The target is a spore coat protein from Bacillaceae.

Target sequence: MAKEDLAFHETVDMHEIMNAKTIGLLKSKLIQGVVFDQDLRRLIQKNVDMTVVDMKELRRLYPYTKSE

Starting minibinder sequence: SVIKDLTIELASLLKEYIESQGGVIDDPVKFVINSINDNVSTVREILGDDDSEAELDSNIIIILSDSIGFMKKELATKSPEERKQLIIDFLLNN

Co-folded model of the target and the binder:
Amino acid sequence: MAKEDLAFHETVDMHEIMNAKTIGLLKSKLIQGVVFDQDLRRLIQKNVDMTVVDMKELRRLYPYTKSE
Amino acid sequence: SVIKDLTIELASLLKEYIESQGGVIDDPVKFVINSINDNVSTVREILGDDDSEAELDSNIIIILSDSIGFMKKELATKSPEERKQLIIDFLLNN
Repeated sequence: MAKEDLAFHETVDMHEIMNAKTIGLLKSKLIQGVVFDQDLRRLIQKNVDMTVVDMKELRRLYPYTKSE
Repeated sequence: SVIKDLTIELASLLKEYIESQGGVIDDPVKFVINSINDNVSTVREILGDDDSEAELDSNIIIILSDSIGFMKKELATKSPEERKQLIIDFLLNN
């Protein structure tokens, strides 16, 4: 297996993971705006905060995702 | 446009849901637009400005469509516990 083949495959996988996290973030923030249950709002806010941290860490660790 | 149509449909469902909970929403279409714009700004800060607008538009269409389907299920449920579980399930299926 050539090193470049692995790097390309890892880049595509990271792009897919980042895209999935983008979808999850947008869903969470939309739903949070219409939830009145305070415990559930805290859970959603925790999920939003963790997703943002995860996306920033993935961007830092795998610079082949778009945008530097 | 598809995004405009989906936004209007989701806004109508959000209005119904909020009013069923005793709440008031002044401009549900504006709420949806602002939520999308705020989230897009966050994502662009992380990923950068040269990302494909077509890919982002596709994600927005998916999210609006999923949220519409979810709101239809949530409005059909009778118990607060069932609604809570539906919200949890919706978020975990990202």

All structures here, and the effect of every sequence change, are inferred from computational predictions rather than measured.

The first trial is L47V+D50S. Binder Leu47, in helix 2, rests against target Met18, while Asp50, in the following loop, has no steady partner. With both substitutions, predicted affinity stays about where it was. Val47 still reaches Met18 and makes a backbone hydrogen bond to target Arg59, and Ser50 only grazes target Lys66. The smaller hydrophobic residue seems to do much the same job, and the starting design is retained.

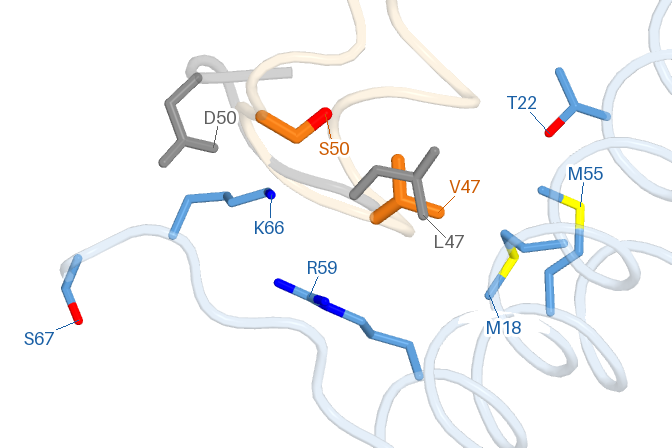
L47V+D50S near target Met18, Arg59 and Lys66, with old side chains in gray, new ones in orange and target residues in blue. These views use one predicted model apiece and draw its polar contacts as dashes; the discussion ignores those that don't recur across predictions.

Next, L14M changes a helix 1 leucine that touches target Val34. When this substitution is made, predicted recognition of the target improves greatly. Met14 lies across both Gly33 and Val34 of the target, while binder Leu10 picks up target Leu30 and binder Met71 reaches Val34. Leucine's particular shape may fit awkwardly here, so that replacing it lets the neighbouring side chains settle onto the target. This becomes the best design so far.

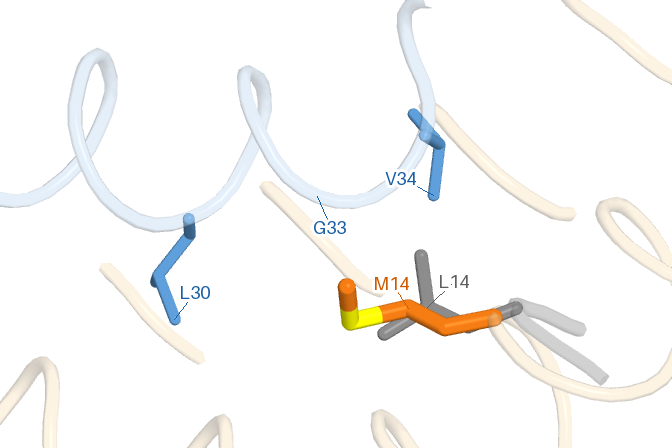
L14M beside target Leu30, Gly33 and Val34.

I18L+D50L alters binder Ile18, which sits in helix 1 against target Val34 and Phe36, and Asp50, which now touches target Ser67. The computed verdict is that the pair is detrimental, and it is dropped. Leu18 keeps the same partners, Leu50 lies against target Arg59, and binder Ile46 gains target Val52. These contacts don't explain the loss. Altered branching at position 18 could be responsible, as could trading a carboxylate for a hydrocarbon near a positive charge.

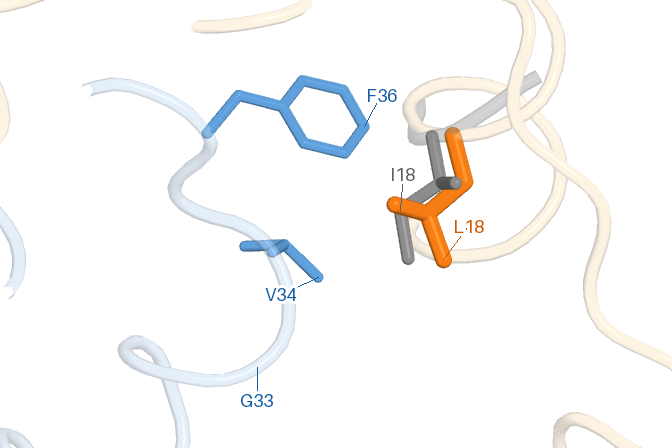
I18L beside target Gly33, Val34 and Phe36.

F31A removes a helix 2 aromatic ring that lies on target Leu30 and Gly33. The predicted consequence for complex formation is a large loss. The variant cannot be placed on the target with confidence, so there are no new contacts to interpret. This version of the binder may rely on the residue for local packing or for positioning its helix, but the cause is uncertain. Phe31 stays.

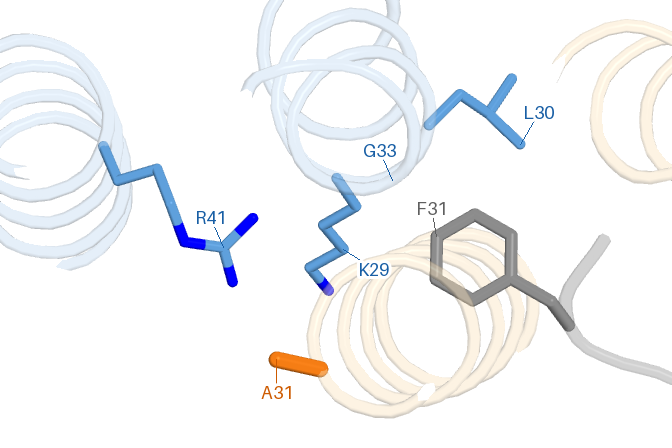
F31A laid onto the earlier design's pose, near target Lys29, Leu30 and Gly33.

Further along helix 2, N39V replaces an asparagine that touches target Leu25, Leu26 and Lys29 and hydrogen-bonds to that lysine. The substitution is expected to raise affinity for the target. Val39 keeps these neighbours without the hydrogen bond. Nearby, binder Asp38, Thr42 and Ile46 gain contacts with target Lys29, Val52 and Arg59, respectively, although losses elsewhere include the salt bridge from binder Asp66 to target Lys27. Leucines and the aliphatic stem of a lysine make a largely nonpolar site, which probably suits valine better than an amide. N39V is carried forward.

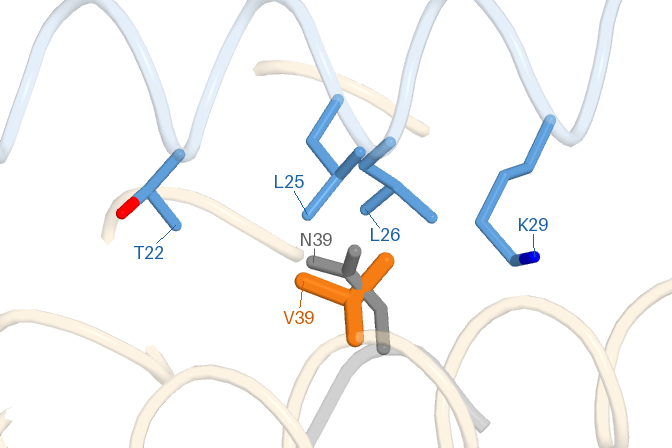
N39V among target Thr22, Leu25, Leu26 and Lys29.

In helix 4, L91H changes a leucine nestled among target Lys27, Ser28, Ile31 and Ile44. The variant is predicted to bind worse. His91 hydrogen-bonds to target Ser28 and Asn47 and still touches Ile44, but it loses Lys27 and Ile31. The new polar bonds probably fail to repay the lost hydrophobic packing and the cost of stripping water from the imidazole. Leu91 is retained.

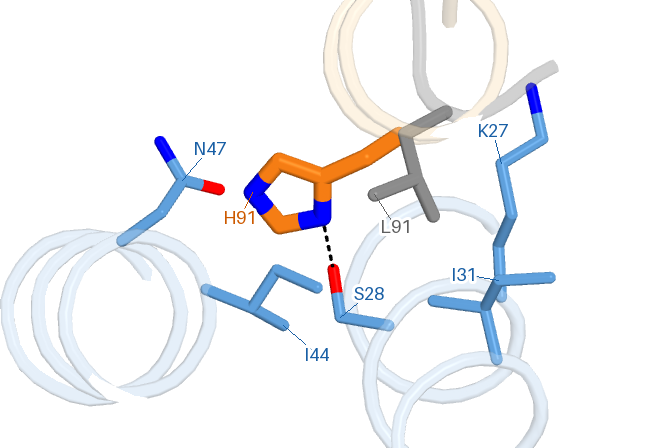
L91H with target Lys27, Ser28, Ile31, Ile44 and Asn47.

D51A+L92F changes binder Asp51, a loop residue touching target Lys66, and Leu92, a helix 4 residue with no steady target contact. With this pair, modelled affinity rises. Ala51 lets go of the target, while Phe92 reaches target Leu43 and Asn47. Binder Asp50 also forms a salt bridge with target Arg59, and binder Ile87 regains target Leu40. The larger ring plausibly covers surface that leucine could not reach, but the loop's contacts change too, so neither substitution can take the credit alone. Both join the best design so far.

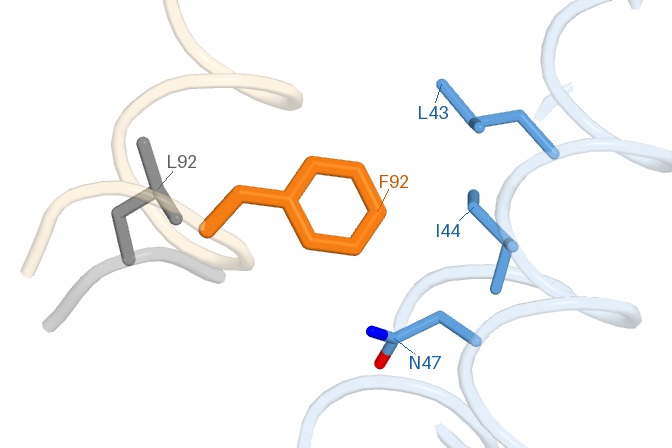
L92F beside target Leu43, Ile44 and Asn47.

Back in helix 1, Y17V shortens a tyrosine that leans on target Val34. Should this substitution be made, recognition is predicted to continue essentially unaltered. Val17 still touches Val34, and binder Gln21 adds a hydrogen bond to that residue's backbone. A modest nonpolar side chain appears sufficient here, but with no clear gain the tyrosine stays.

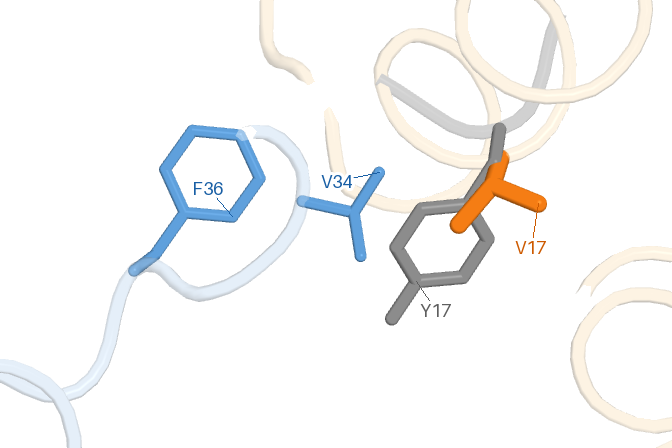
Y17V beside target Val34 and Phe36.

T42V swaps a hydroxyl for a methyl group on a helix 2 residue touching target Val52. The change is computed to be inconsequential. Val42 meets the same partner with nearly the same shape, which suggests that the hydroxyl neither contributes nor costs much. The design keeps Thr42.

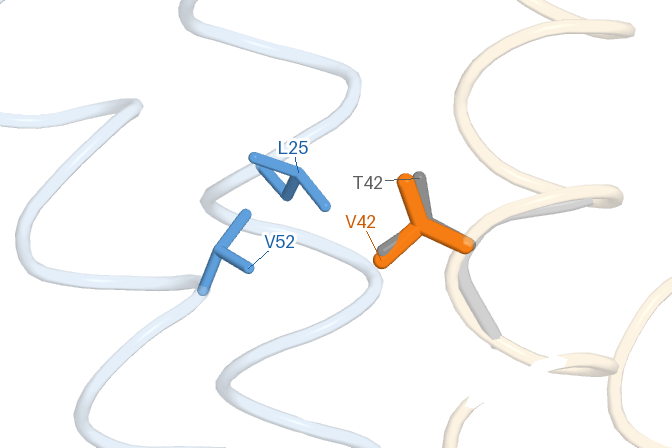
T42V beside target Leu25 and Val52.

I63A trims a helix 3 isoleucine that presses against target Ile23, Leu26 and Lys27. The predicted result for complex formation is a gain. Ala63 still touches Ile23 and Leu26. Binder Glu55 adds hydrogen bonds to target Asn19 and Ser67, and binder Asn59 reaches target Thr22, while binder Phe90 loses a backbone hydrogen bond to Lys27. The likely explanation is that a small side chain lets helix 3 seat more comfortably against the target helix. I63A is carried forward.

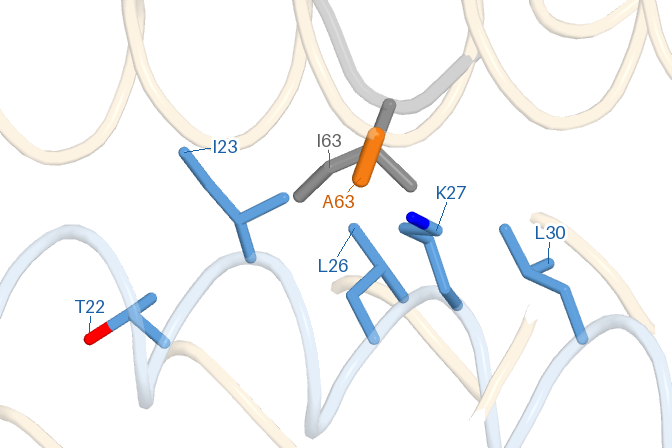
I63A facing target Ile23, Leu26 and Lys27.

S12P+F31P introduces prolines at binder Ser12, which has no steady target contact in helix 1, and Phe31, which still lies on target Leu30 and Gly33. The pair is expected to leave affinity roughly intact. Neither proline holds a contact with the target. Binder Asp38 loses its salt bridge to target Lys29, among other losses, while binder Gln21 and Phe90 gain hydrogen bonds. The contacts don't explain why proline is tolerated where alanine was so costly, though the substitutions adopted in between may have made the ring dispensable. Neither proline is kept.

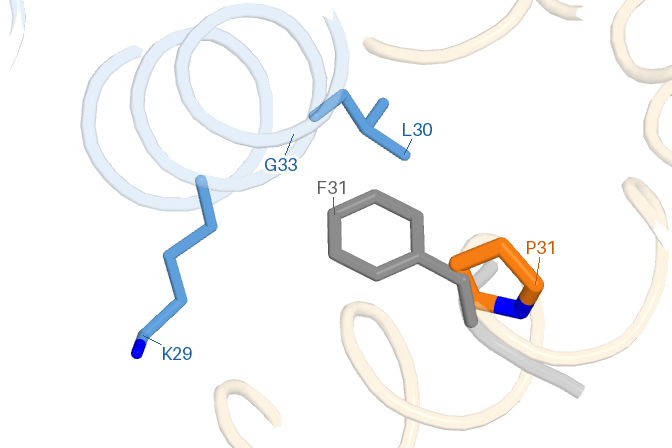
F31P near target Lys29, Leu30 and Gly33.

N59G removes a helix 3 side chain that hydrogen-bonds to target Asn19 and also lies against Thr22 and Ile23. With glycine there, predicted affinity is about the same. Gly59 only brushes Ile23, and binder Glu55 trades its hydrogen bond to Asn19 for simple contact. The asparagine's interactions seem to bring little net benefit, perhaps because water satisfies these amides about as well. The substitution is not adopted.

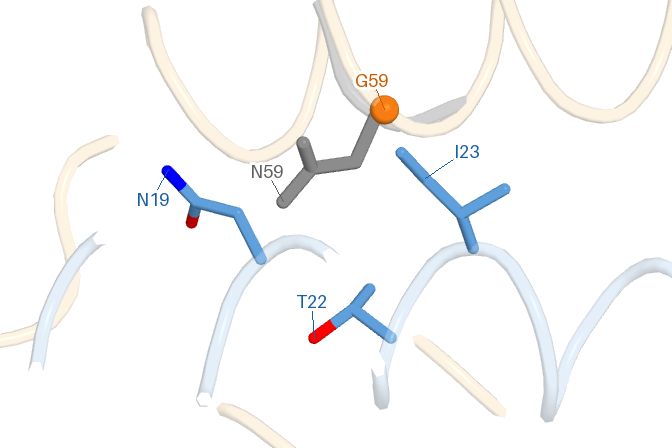
N59G opposite target Asn19, Thr22 and Ile23.

M14I replaces the binder methionine spanning target Gly33 and Val34. Once it is made, modelled recognition continues much as before. Ile14 keeps Val34 and loses Gly33, so touching Gly33 is unlikely to be the whole reason for methionine's earlier advantage over leucine. Side-chain shape may matter more than reach, although the rest of the binder has also changed since that comparison. Met14 stays.

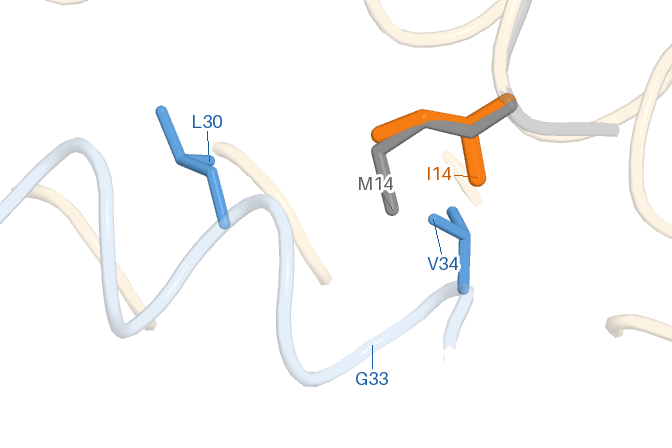
M14I beside target Leu30, Gly33 and Val34.

F31M+N59L changes both the binder's ring on target Leu30 and Gly33 and its amide facing target Asn19, Thr22 and Ile23. The computed verdict is neutral. Met31 touches only Gly33, and Leu59 keeps the asparagine's neighbours without the hydrogen bond. Binder Met14 shifts from Gly33 to Leu30, possibly covering for the missing ring, while binder Asp38 loses hold of target Lys29. The best design so far is unchanged.

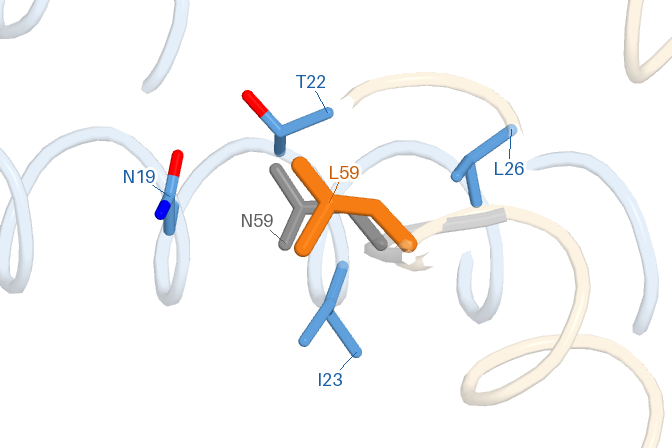
N59L, from F31M+N59L, with target Asn19, Thr22, Ile23 and Leu26.

N59L is then tried alone, again replacing the asparagine bonded to target Asn19. It makes no appreciable difference to predicted complex formation. Leu59 rests against target Asn19, Thr22 and Ile23, so this site appears to accept nonpolar and polar residues alike. The result also suggests that F31M was close to neutral in the previous pair. Asn59 remains.

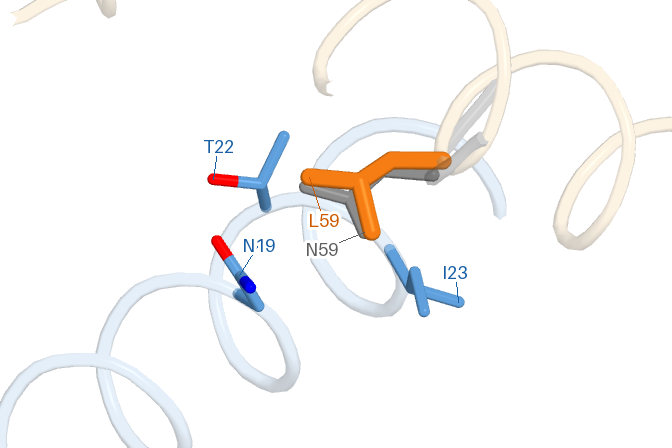
N59L alone, with target Asn19, Thr22 and Ile23.

A63R puts arginine in place of the helix 3 alanine that touches target Ile23 and Leu26. This is expected to lower affinity sharply. Arg63 hydrogen-bonds to the backbone of Ile23, but it brings its positive charge close to target Lys27. Binder Ser35, Asp50 and Glu55 lose interactions with target Leu30, Lys66 and Ser67, respectively. Charge repulsion and crowding probably act together, consistent with alanine having outperformed isoleucine here. Ala63 is retained.

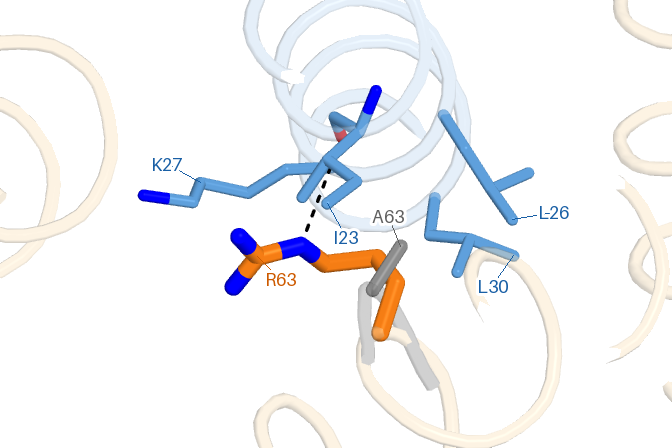
A63R facing target Ile23, Leu26, Lys27 and Leu30.

N59S shortens the binder asparagine that contacts target Asn19, Thr22 and Ile23. The variant is predicted to bind about as well as the best design so far. Ser59 keeps Thr22 and Ile23 but no longer reaches Asn19, and binder Glu55 also loses its hydrogen bond to that residue. With glycine, leucine and serine all tolerated, position 59 seems to have little influence, and the asparagine stays.

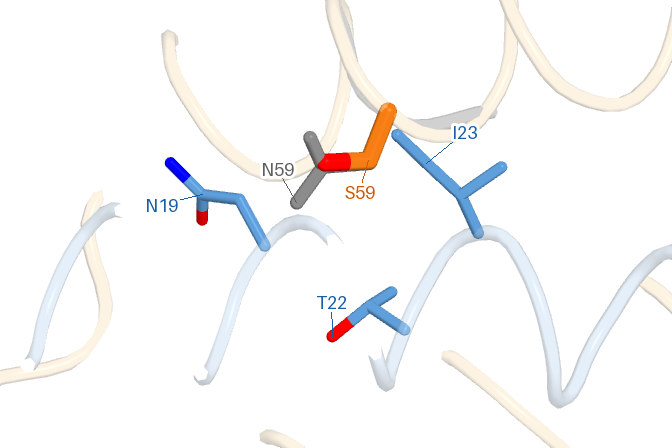
N59S opposite target Asn19, Thr22 and Ile23.

The best design overall carries L14M+N39V+D51A+I63A+L92F and is predicted to bind far better than the start, with a confidently modelled interface.

Final sequence: SVIKDLTIELASLMKEYIESQGGVIDDPVKFVINSINDVVSTVREILGDDASEAELDSNIIIALSDSIGFMKKELATKSPEERKQLIIDFLFNN

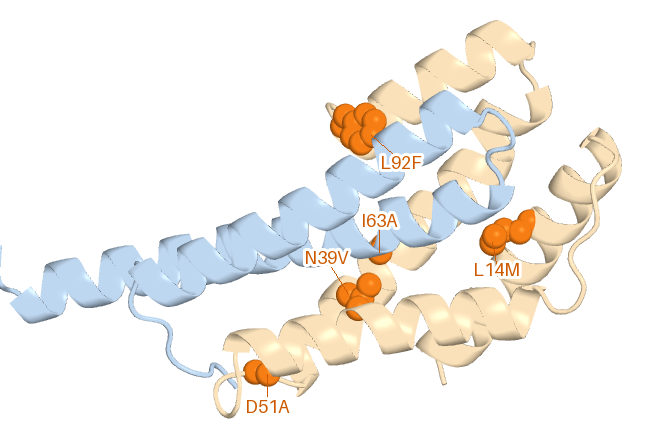
The whole final complex, with the target in pale blue, the binder in pale orange and side chains that differ from the start as orange spheres.

The predictions favor a binder that covers the target's nonpolar surface from Ile23 to Phe36 with well-fitted hydrophobic side chains. On the binder, that means methionine or isoleucine at position 14 against target Val34, valine at 39 against target Leu25 and Leu26, and a residue as small as alanine at 63 against target Ile23 and Leu26. In helix 4 they favor leucine at 91 against target Ile31 and Ile44, and phenylalanine at 92 beside target Leu43, though the latter is tested only together with alanine at 51. Acidic binder residues complement the target's basic ones in the final model, with Asp38, Asp50 and Asp66 pairing with Lys29, Arg59 and Lys27, respectively.

Binder positions 17, 42 and 59 tolerate the replacements tried. Position 31 calls for caution, since later designs accept methionine or proline there but alanine is very costly in an earlier one. The predictions argue against a bulky, positively charged residue at 63, a polar histidine at 91 and the combination I18L+D50L. On the whole, they reward close nonpolar fit more reliably than an added hydrogen bond.